# Mutating a minibinder against a Pseudomonas Tsi6 domain-containing protein

Target sequence: MLSDSLRNVNQQIEKTIAAIRDKCIASDEVVVADYLKRYEASLALIGTGSKQKLEASLKGLLNCTRGYLETTSHYDQKFLGEMCETERLIKQLLKDKLL

Starting binder sequence: MSAVERAVEEIRRLVRRKGPKKLELLRAVVEADSREEAEARIRAIAEKSPVKNGPPLIEIIVDDLIDVFLRLARENGFTEEEVREAVRILAAEQ

Co-folded model of the target and the binder:
């Protein structure tokens, strides 16, 4: 029983996971594998009934794009665009207190 | 060694760590007169890429580069003009 906002975040997280998996196939970067694990953990928490655990997990995704870009200038990668959109939706969800 | 020469060396070190595209992006930000102009310049660079980049990603790139610019000034005491001149020198070296 998900709100429209949380359902949108769920769908975007799934899309982002697919893009991160494609990146993992193309490269062997530990940080990218870590992003995948964080995203999968957040997805698993959606719909479990623990809003506190979910909120903490989603907040843990908010700095992934910025953190990657601090280590490299290769901004033109699909997984970064997807992570950025996920982070935008999470920020909006939290700002509107819709969790 | 002059302040500009020290800034050149520091930025060269940063480019070696972070990749060659960082210089082009940093130049766009330090030469801009406003955040809006910096975003427009970064967007123009990004439009040359086959991967589509939306406004939220452009904002994150600009945030990162502004922090790089501020760290150069704060950590080493460079002025904005010294950083701009150093970036200009490095861009000319190609």
């Amino acid at each position: 029983m998900l709100s429209d906002s949380l359902r949108n975040v769920n769908q975007q997280i799934e899309k982002t996971i697919a893009a991160i998996r494609d990146k993992c196939i193309a490269s062997d970067e530990v940080v990218v594998a870590d992003y995948l694990k964080r995203y999968e953990a957040s997805l698993a928490l959606i719909g479990t009934g623990s809003k506190q655990k979910l909120e903490a997990s989603l907040k843990g995704l908010l700095n992934c794009t910025r953190g990657y870009l601090e280590t490299t200038s290769h901004y033109d990668q699909k997984f970064l665009g997807e992570m950025c959109e996920t982070e935008r939706l999470i920020k909006q969800l939290l700002k509107d207190k819709l969790l | 060694m002059s302040a500009v020469e020290r800034a050149v060396e520091e930025i060269r070190r940063l480019v070696r760590r972070k990749g060659p595209k960082k210089l082009e992006l940093l130049r766009a930000v330090v030469e801009a007169d406003s955040r809006e102009e910096a975003e427009a310049r970064i967007r123009a660079i990004a439009e040359k890429s086959p991967v589509k980049n939306g406004p939220p990603l452009i904002e994150i790139i600009v945030d990162d580069l502004i922090d790089v610019f501020l760290r150069l000034a704060r950590e080493n005491g460079f002025t904005e003009e010294e950083v701009r001149e150093a970036v200009r020198i490095l861009a000319a070296e190609q």

The target was a Tsi6 domain-containing protein from Pseudomonas, or possibly one domain of it, and the binder was a helical design of 94 residues. The site on the target comprised a loop, Thr72 through Gln77, flanked by helical stretches carrying Thr65, Arg66, Leu69 and Glu70 on one side and Leu80 and Cys84 on the other.

At the start, binder residues Lys21, Leu25, Ala46 and Ile61 surrounded target Tyr75, while Ser49 and Val51, in a binder loop, met target Asp76. The binder's Lys18 and Lys22 hydrogen-bonded to the target backbone. Its fourth helix laid Leu57 and Ile60 against target Cys84 and formed salt bridges from Asp64 and Asp67 to target Arg66.

All structures and binding changes described here were computed, and none was measured. Each mutant was made from the running best, and every mutation was in the binder.

## Arg17 to Glu and Ile60 to Lys

The predicted binding call for Arg17 to Glu with Ile60 to Lys was essentially no change. Position 17, in the first helix, had no steady target contact with either residue. Ile60 had rested against target Thr65, Arg66 and Cys84. Lysine lost the contact with target Arg66 and formed a salt bridge to target Glu87, but also approached the like charge of target Lys91. These effects may have cancelled, and the starting design remained the running best.

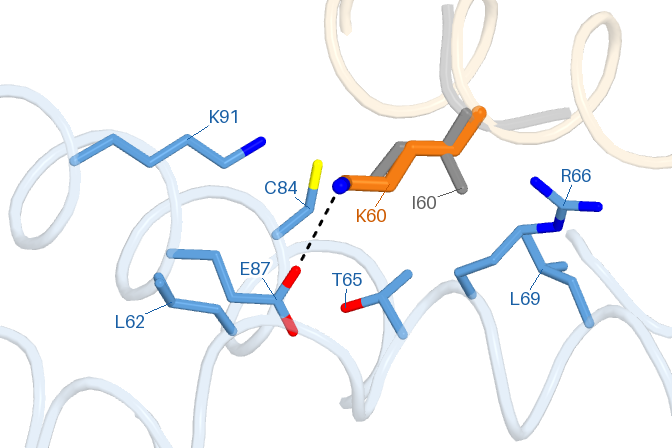
Ile60 to Lys is shown with the old side chain gray, the new one orange and target residues blue, including Cys84, Glu87 and Lys91. Throughout, dashed lines are the polar contacts of just the one model drawn; some don't hold up in repeat predictions, and the text doesn't count them.

## Val51 to His and Asp64 to Gln

Predicted engagement of the target by the mutant carrying Val51 to His and Asp64 to Gln waned sharply. Val51 had touched target Asp76 and Gln77, and Asp64 had paired with target Arg66. The mutant could not be placed reliably, so its contacts were unknown. Losing the salt bridge or crowding the loop could have been responsible, and neither mutation was kept.

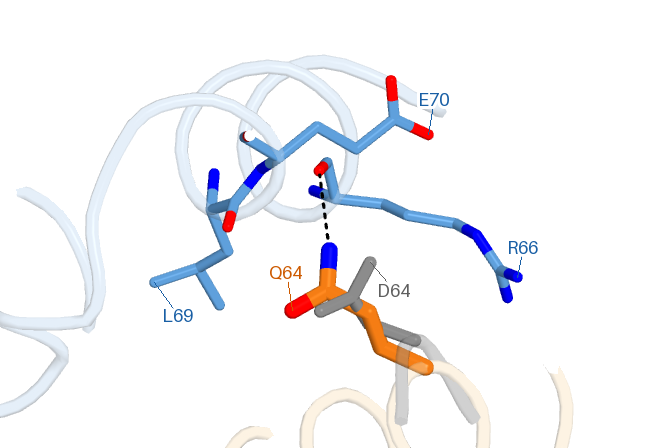
Asp64 to Gln is shown with target Arg66, Leu69 and Glu70.

## Val51 to Gln and Leu57 to Tyr

With Val51 to Gln and Leu57 to Tyr, the modelled interaction lost much of its strength against the running best. Both mutations replaced aliphatic side chains at the interface with larger, more polar ones. They may have fitted poorly beside target Gln77 and Cys84, but no trustworthy complex emerged to confirm this. Both were dropped.

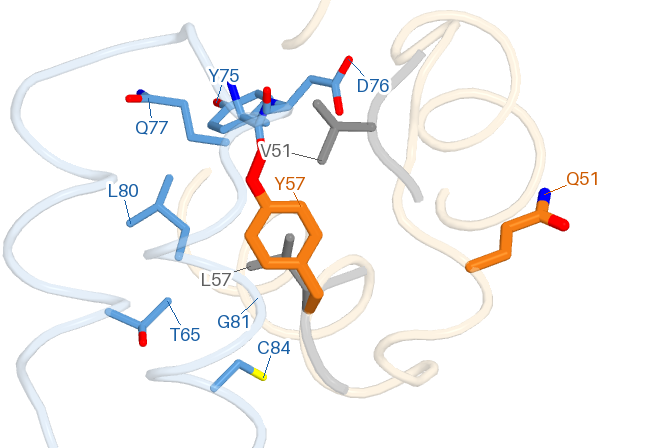
Leu57 to Tyr and Val51 to Gln are shown with target residues including Asp76, Gln77, Leu80 and Cys84.

## Val29 to Leu and Asp63 to Glu

Introducing Val29 to Leu and Asp63 to Glu gave far looser predicted binding, and the pair was discarded. Val29, in the second helix, had no steady target contact, and Asp63, in the fourth, only grazed target Arg66. Each mutation added just one carbon, yet the binder's placement became uncertain. The contacts did not explain so large a loss.

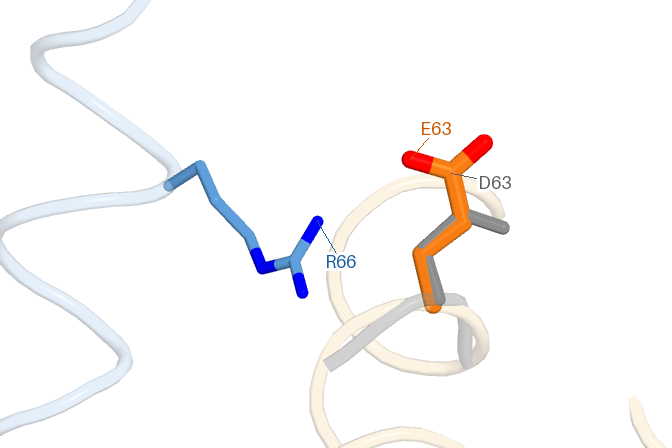
Asp63 to Glu is shown with target Arg66.

## Ile45 to Val

The computed call for Ile45 to Val was a large loss of binding, so isoleucine stayed. This third-helix residue had only brushed target Tyr75, and the mutant yielded no dependable arrangement. Removing one carbon may have disturbed packing near binder Ala46, although the slight direct contact offered little explanation.

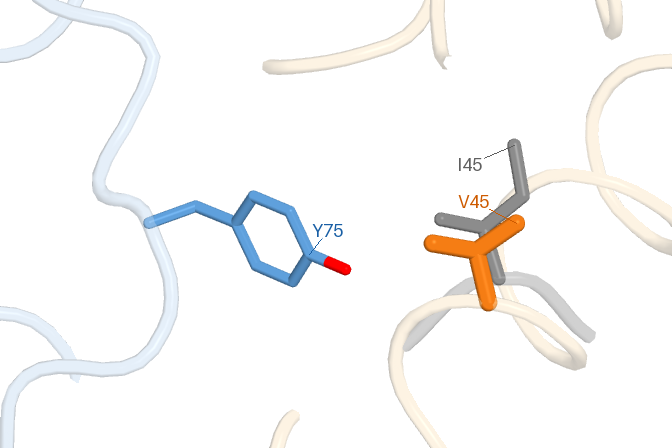
Ile45 to Val is shown with target Tyr75.

## Lys21 to Ser and Ile60 to Arg

With Lys21 to Ser and Ile60 to Arg, predicted engagement fell steeply, and neither was retained. Lys21, in the second helix, had lain against target Ser73 and Tyr75, which a short serine would struggle to reach. Arginine meanwhile put a broad charged group at a packing position. Without a reliable complex, the two effects could not be separated.

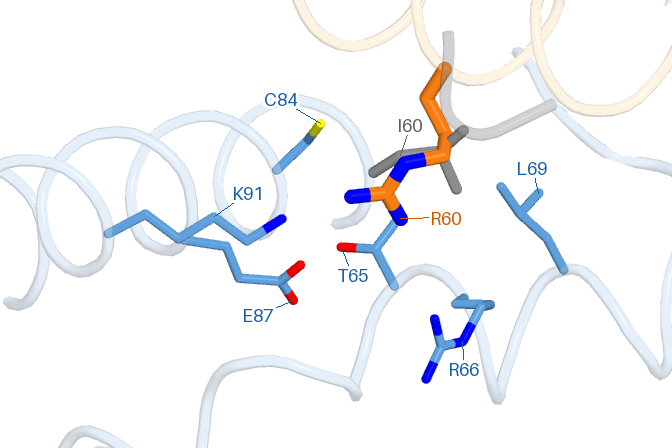
Ile60 to Arg is shown with target residues including Thr65, Arg66 and Cys84.

## Lys18 to Arg and Leu70 to Lys

The mutant combining Lys18 to Arg and Leu70 to Lys kept about the predicted strength of the running best, without replacing it. In the first helix, arginine reproduced the lysine's contacts, including hydrogen bonds to the backbones of target Glu70 and Ser73, plausibly because both side chains are long, positive donors. Binder position 70, in the fourth helix, made no steady contact before or after.

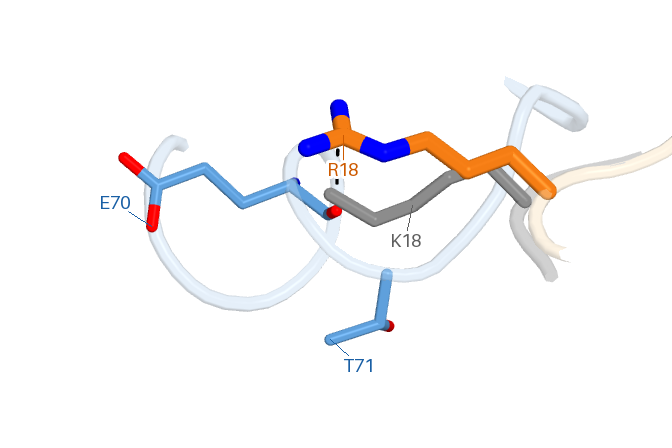
Lys18 to Arg is shown with target Glu70 and Thr71.

## Ile60 to Arg

Introducing Ile60 to Arg alone gave much looser predicted binding, with no credible placement, and it was rejected. This mutation was therefore enough to cause a large loss without Lys21 to Ser. Charge alone seemed an unlikely cause, since lysine had been tolerated here alongside Arg17 to Glu. Arginine's wider guanidinium group may have fitted less easily beside target Arg66.

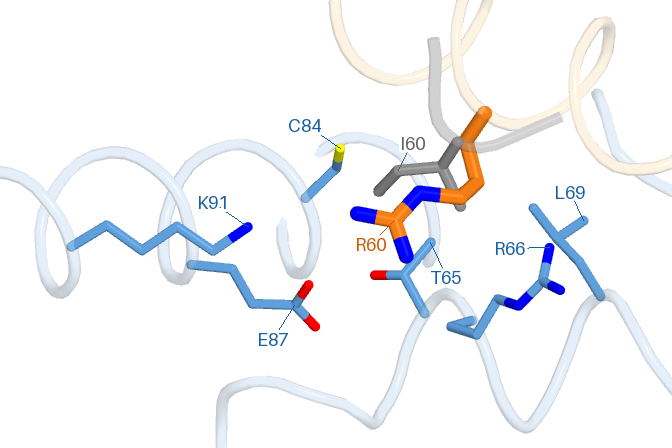
Ile60 to Arg is shown with target residues including Arg66, Glu87 and Lys91.

## Lys22 to Ala and Ile66 to Val

The predicted binding call for Lys22 to Ala with Ile66 to Val was a gain, making this the new running best. Lys22, in the second helix, had hydrogen-bonded to the backbone of target Leu69. Alanine instead bonded through its own backbone to target Ser73, as did binder Lys21, which lost its contact with target Tyr75. Binder Lys18 took over the bond to target Leu69 and settled against target Thr72.

Shortening residue 22 may have let the target loop sit closer. Binder position 66, in the fourth helix, made no steady contact either way, but its contribution could not be excluded.

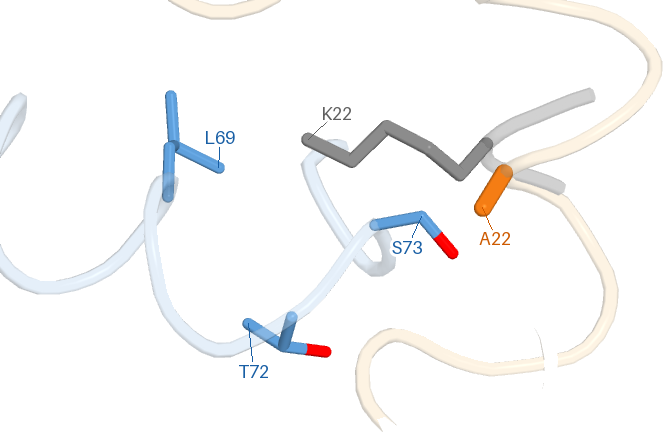
Lys22 to Ala is shown with target Leu69, Thr72 and Ser73.

## Ile45 to Val, with Ala22 and Val66 in place

Predicted engagement by this Ile45 to Val mutant persisted roughly unchanged, and the running best stood. Both side chains only skimmed target Tyr75. The same mutation had been very costly in the starting design, suggesting that its effect depended on the rest of the binder.

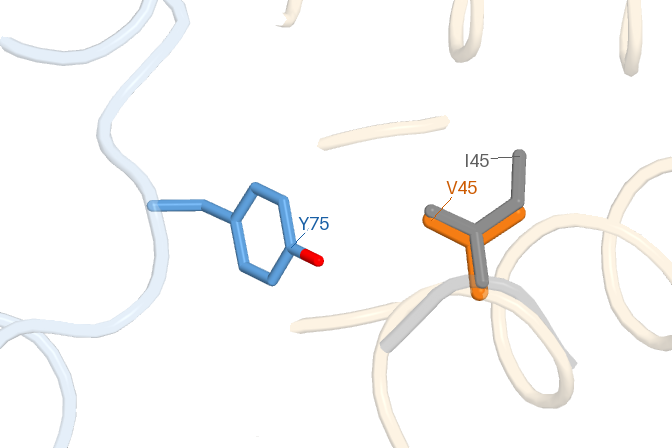
Ile45 to Val is shown beside target Tyr75.

## Arg17 to Glu

The interaction made by the Arg17 to Glu mutant roughly matched the running best in computed strength, and the mutation was not adopted. Either residue made only glancing contact with target Thr71. Reversing the charge probably mattered little because neither side chain had a charged partner on the target.

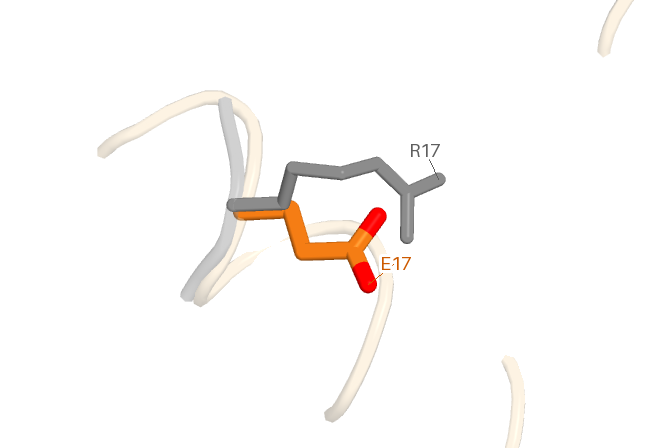
Arg17 to Glu is shown with no target residue close enough to be drawn.

## Pro56 to Asp and Leu65 to His

Introducing Pro56 to Asp and Leu65 to His gave tighter predicted binding, and both fourth-helix mutations entered the running best. Pro56 had lightly touched target Cys84, whereas aspartate made no steady contact. Leu65 had lacked a target partner, but histidine hydrogen-bonded to target Ser73.

Binder Lys21 now leaned on target Tyr75 and Asp76, although it and binder Lys18 gave up some hydrogen bonds. The histidine's new polar contact was a plausible source of the gain, but neither mutation was tested alone.

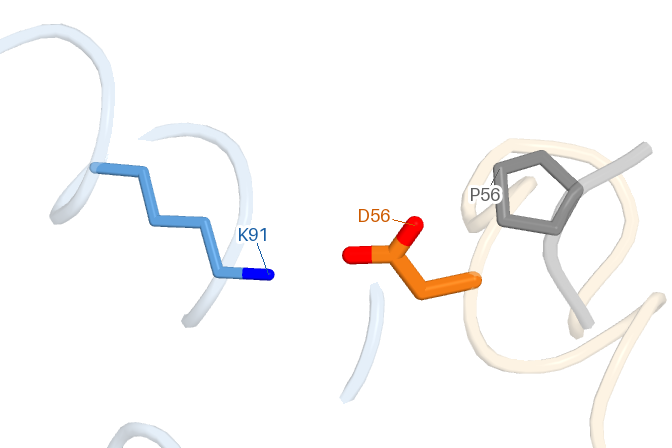
Pro56 to Asp is shown with target Lys91, the old binder laid onto the new pose.

## Leu25 to Ala and Pro50 to Phe

The modelled call for Leu25 to Ala with Pro50 to Phe was a large loss of binding, and both were discarded. Leu25, in the second helix, had pressed against target Tyr75, which alanine scarcely reached. In the loop, Pro50 had rested on target Asp76 and Gln77, while phenylalanine found no steady contact. Either loss of packing could have accounted for the result.

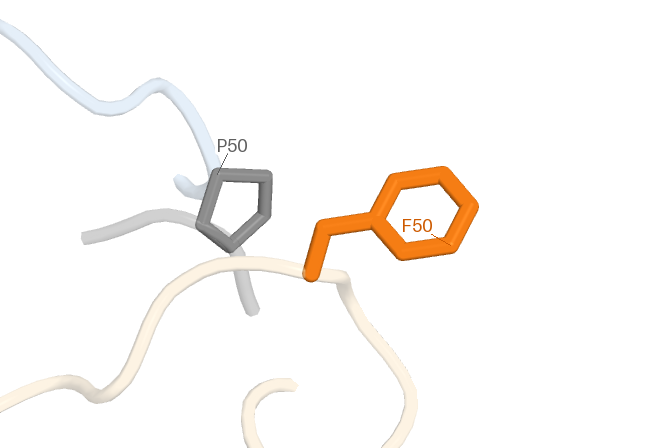
Pro50 to Phe is shown with the old binder laid onto the new pose and no target residue near enough to draw.

## Ile45 to Val, with Asp56 and His65 in place

In this background, predicted engagement by the Ile45 to Val mutant waned, and isoleucine was retained. Contact with target Tyr75 stayed marginal, and binder Lys18 even regained its bond to the backbone of target Leu69, so the contacts did not explain the loss. Tolerance in one background had not carried over to the next.

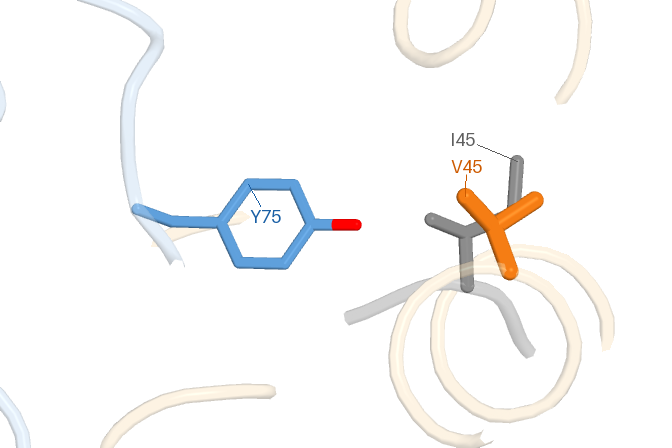
Ile45 to Val is shown near target Tyr75.

## Lys21 to Ile and Leu57 to Tyr

With Lys21 to Ile and Leu57 to Tyr, the predicted interaction lost a great deal of strength, and the running best was unchanged. Lys21 had formed a salt bridge with target Asp76, which isoleucine could not make. Leu57 had nestled among target Thr65, Arg66, Leu69 and Cys84, where tyrosine may have been too bulky. Like the earlier Tyr57 mutant, this one could not be positioned with confidence, but neither isolated the tyrosine.

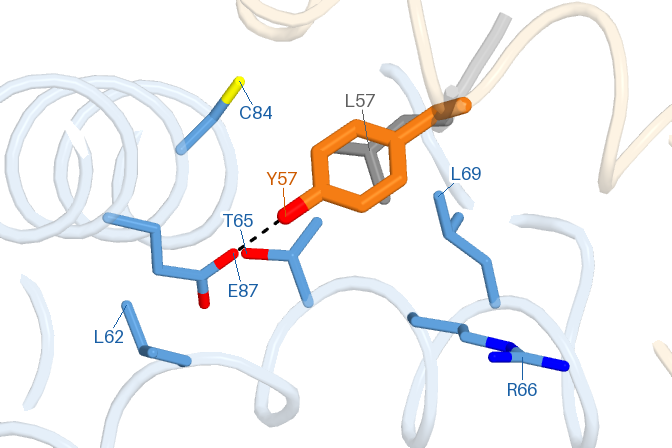
Leu57 to Tyr is shown with target residues including Thr65, Arg66, Leu69 and Cys84.

## Leu25 to Trp

Introducing Leu25 to Trp gave far looser computed binding, so leucine stayed. Despite its size, tryptophan hardly met target Tyr75. Binder Lys21 also lost that tyrosine, and binder Lys18 no longer lay against target Ser73. The large ring probably disrupted a close fit that suited a medium-sized side chain, consistent with alanine's poor reach earlier.

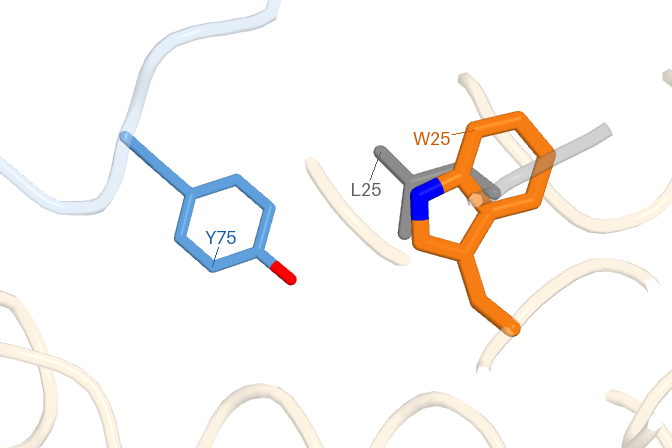
Leu25 to Trp is shown with target Tyr75.

## Asn53 to Pro

The predicted binding call for Asn53 to Pro was a gain, and the mutant became the running best. Asparagine, in the binder loop, had only grazed target Cys84 and Glu85, whereas proline sat against target Tyr75. Binder Ser49 gained hydrogen bonds to target Tyr75 and Asp76, although binder Lys21 lost its packing against the latter. Proline may have both stiffened the loop and given the aromatic ring a nonpolar neighbor.

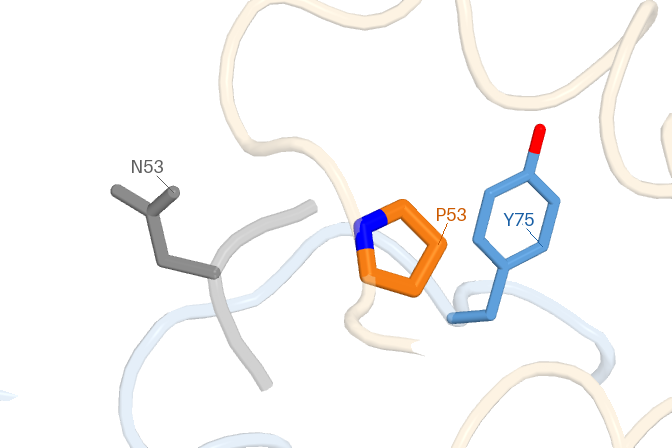
Asn53 to Pro is shown with target Tyr75, the old binder laid onto the new pose.

## The resulting design

The best design overall carried Lys22 to Ala, Asn53 to Pro, Pro56 to Asp, Leu65 to His and Ile66 to Val. It was predicted to bind far better than the start, with a confidently modelled interface. In this complex, binder Asp56 formed a salt bridge with target Arg88, while lying near the like charge of target Glu85.

Final binder sequence: MSAVERAVEEIRRLVRRKGPKALELLRAVVEADSREEAEARIRAIAEKSPVKPGPDLIEIIVDDHVDVFLRLARENGFTEEEVREAVRILAAEQ

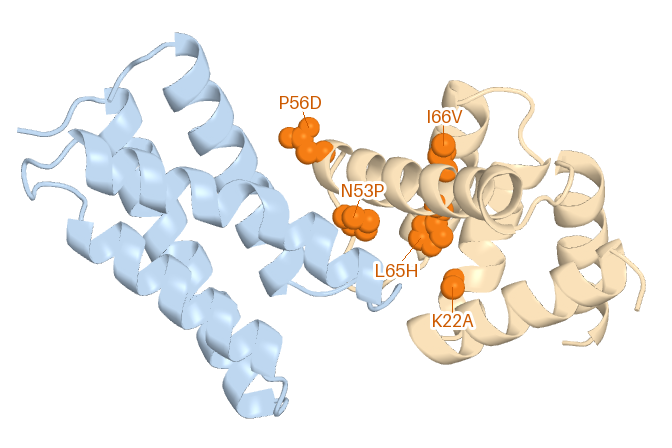
The whole final complex is shown with the target pale blue, the binder pale orange and side chains that differ from the start as orange spheres.

## What this target wanted from a binder

The predictions favored a snug, largely nonpolar enclosure for target Tyr75, built from binder Leu25, Ala46, Pro53, Ile61 and the long side chain of Lys21. Around it, they favored polar partners: binder Lys21 and Ser49 for target Asp76, binder His65 for target Ser73, and a long donor at position 18, lysine or arginine, for the target backbone. A small residue at position 22 accompanied one gain. Along the binder's fourth helix, the best design kept aliphatic Leu57 and Ile60 against the target's helices, and acidic Asp64 and Asp67 opposite target Arg66.

Single mutations argued against Trp25, Arg60 and, in most backgrounds, Val45 in the binder. Paired mutations argued less conclusively against Ala25, Tyr57, replacing Lys21, neutralizing Asp64, or enlarging positions 29, 50, 51 and 63. Overall, the predictions favored preserving close packing and existing salt bridges, and avoiding extra bulk where aliphatic side chains already fitted.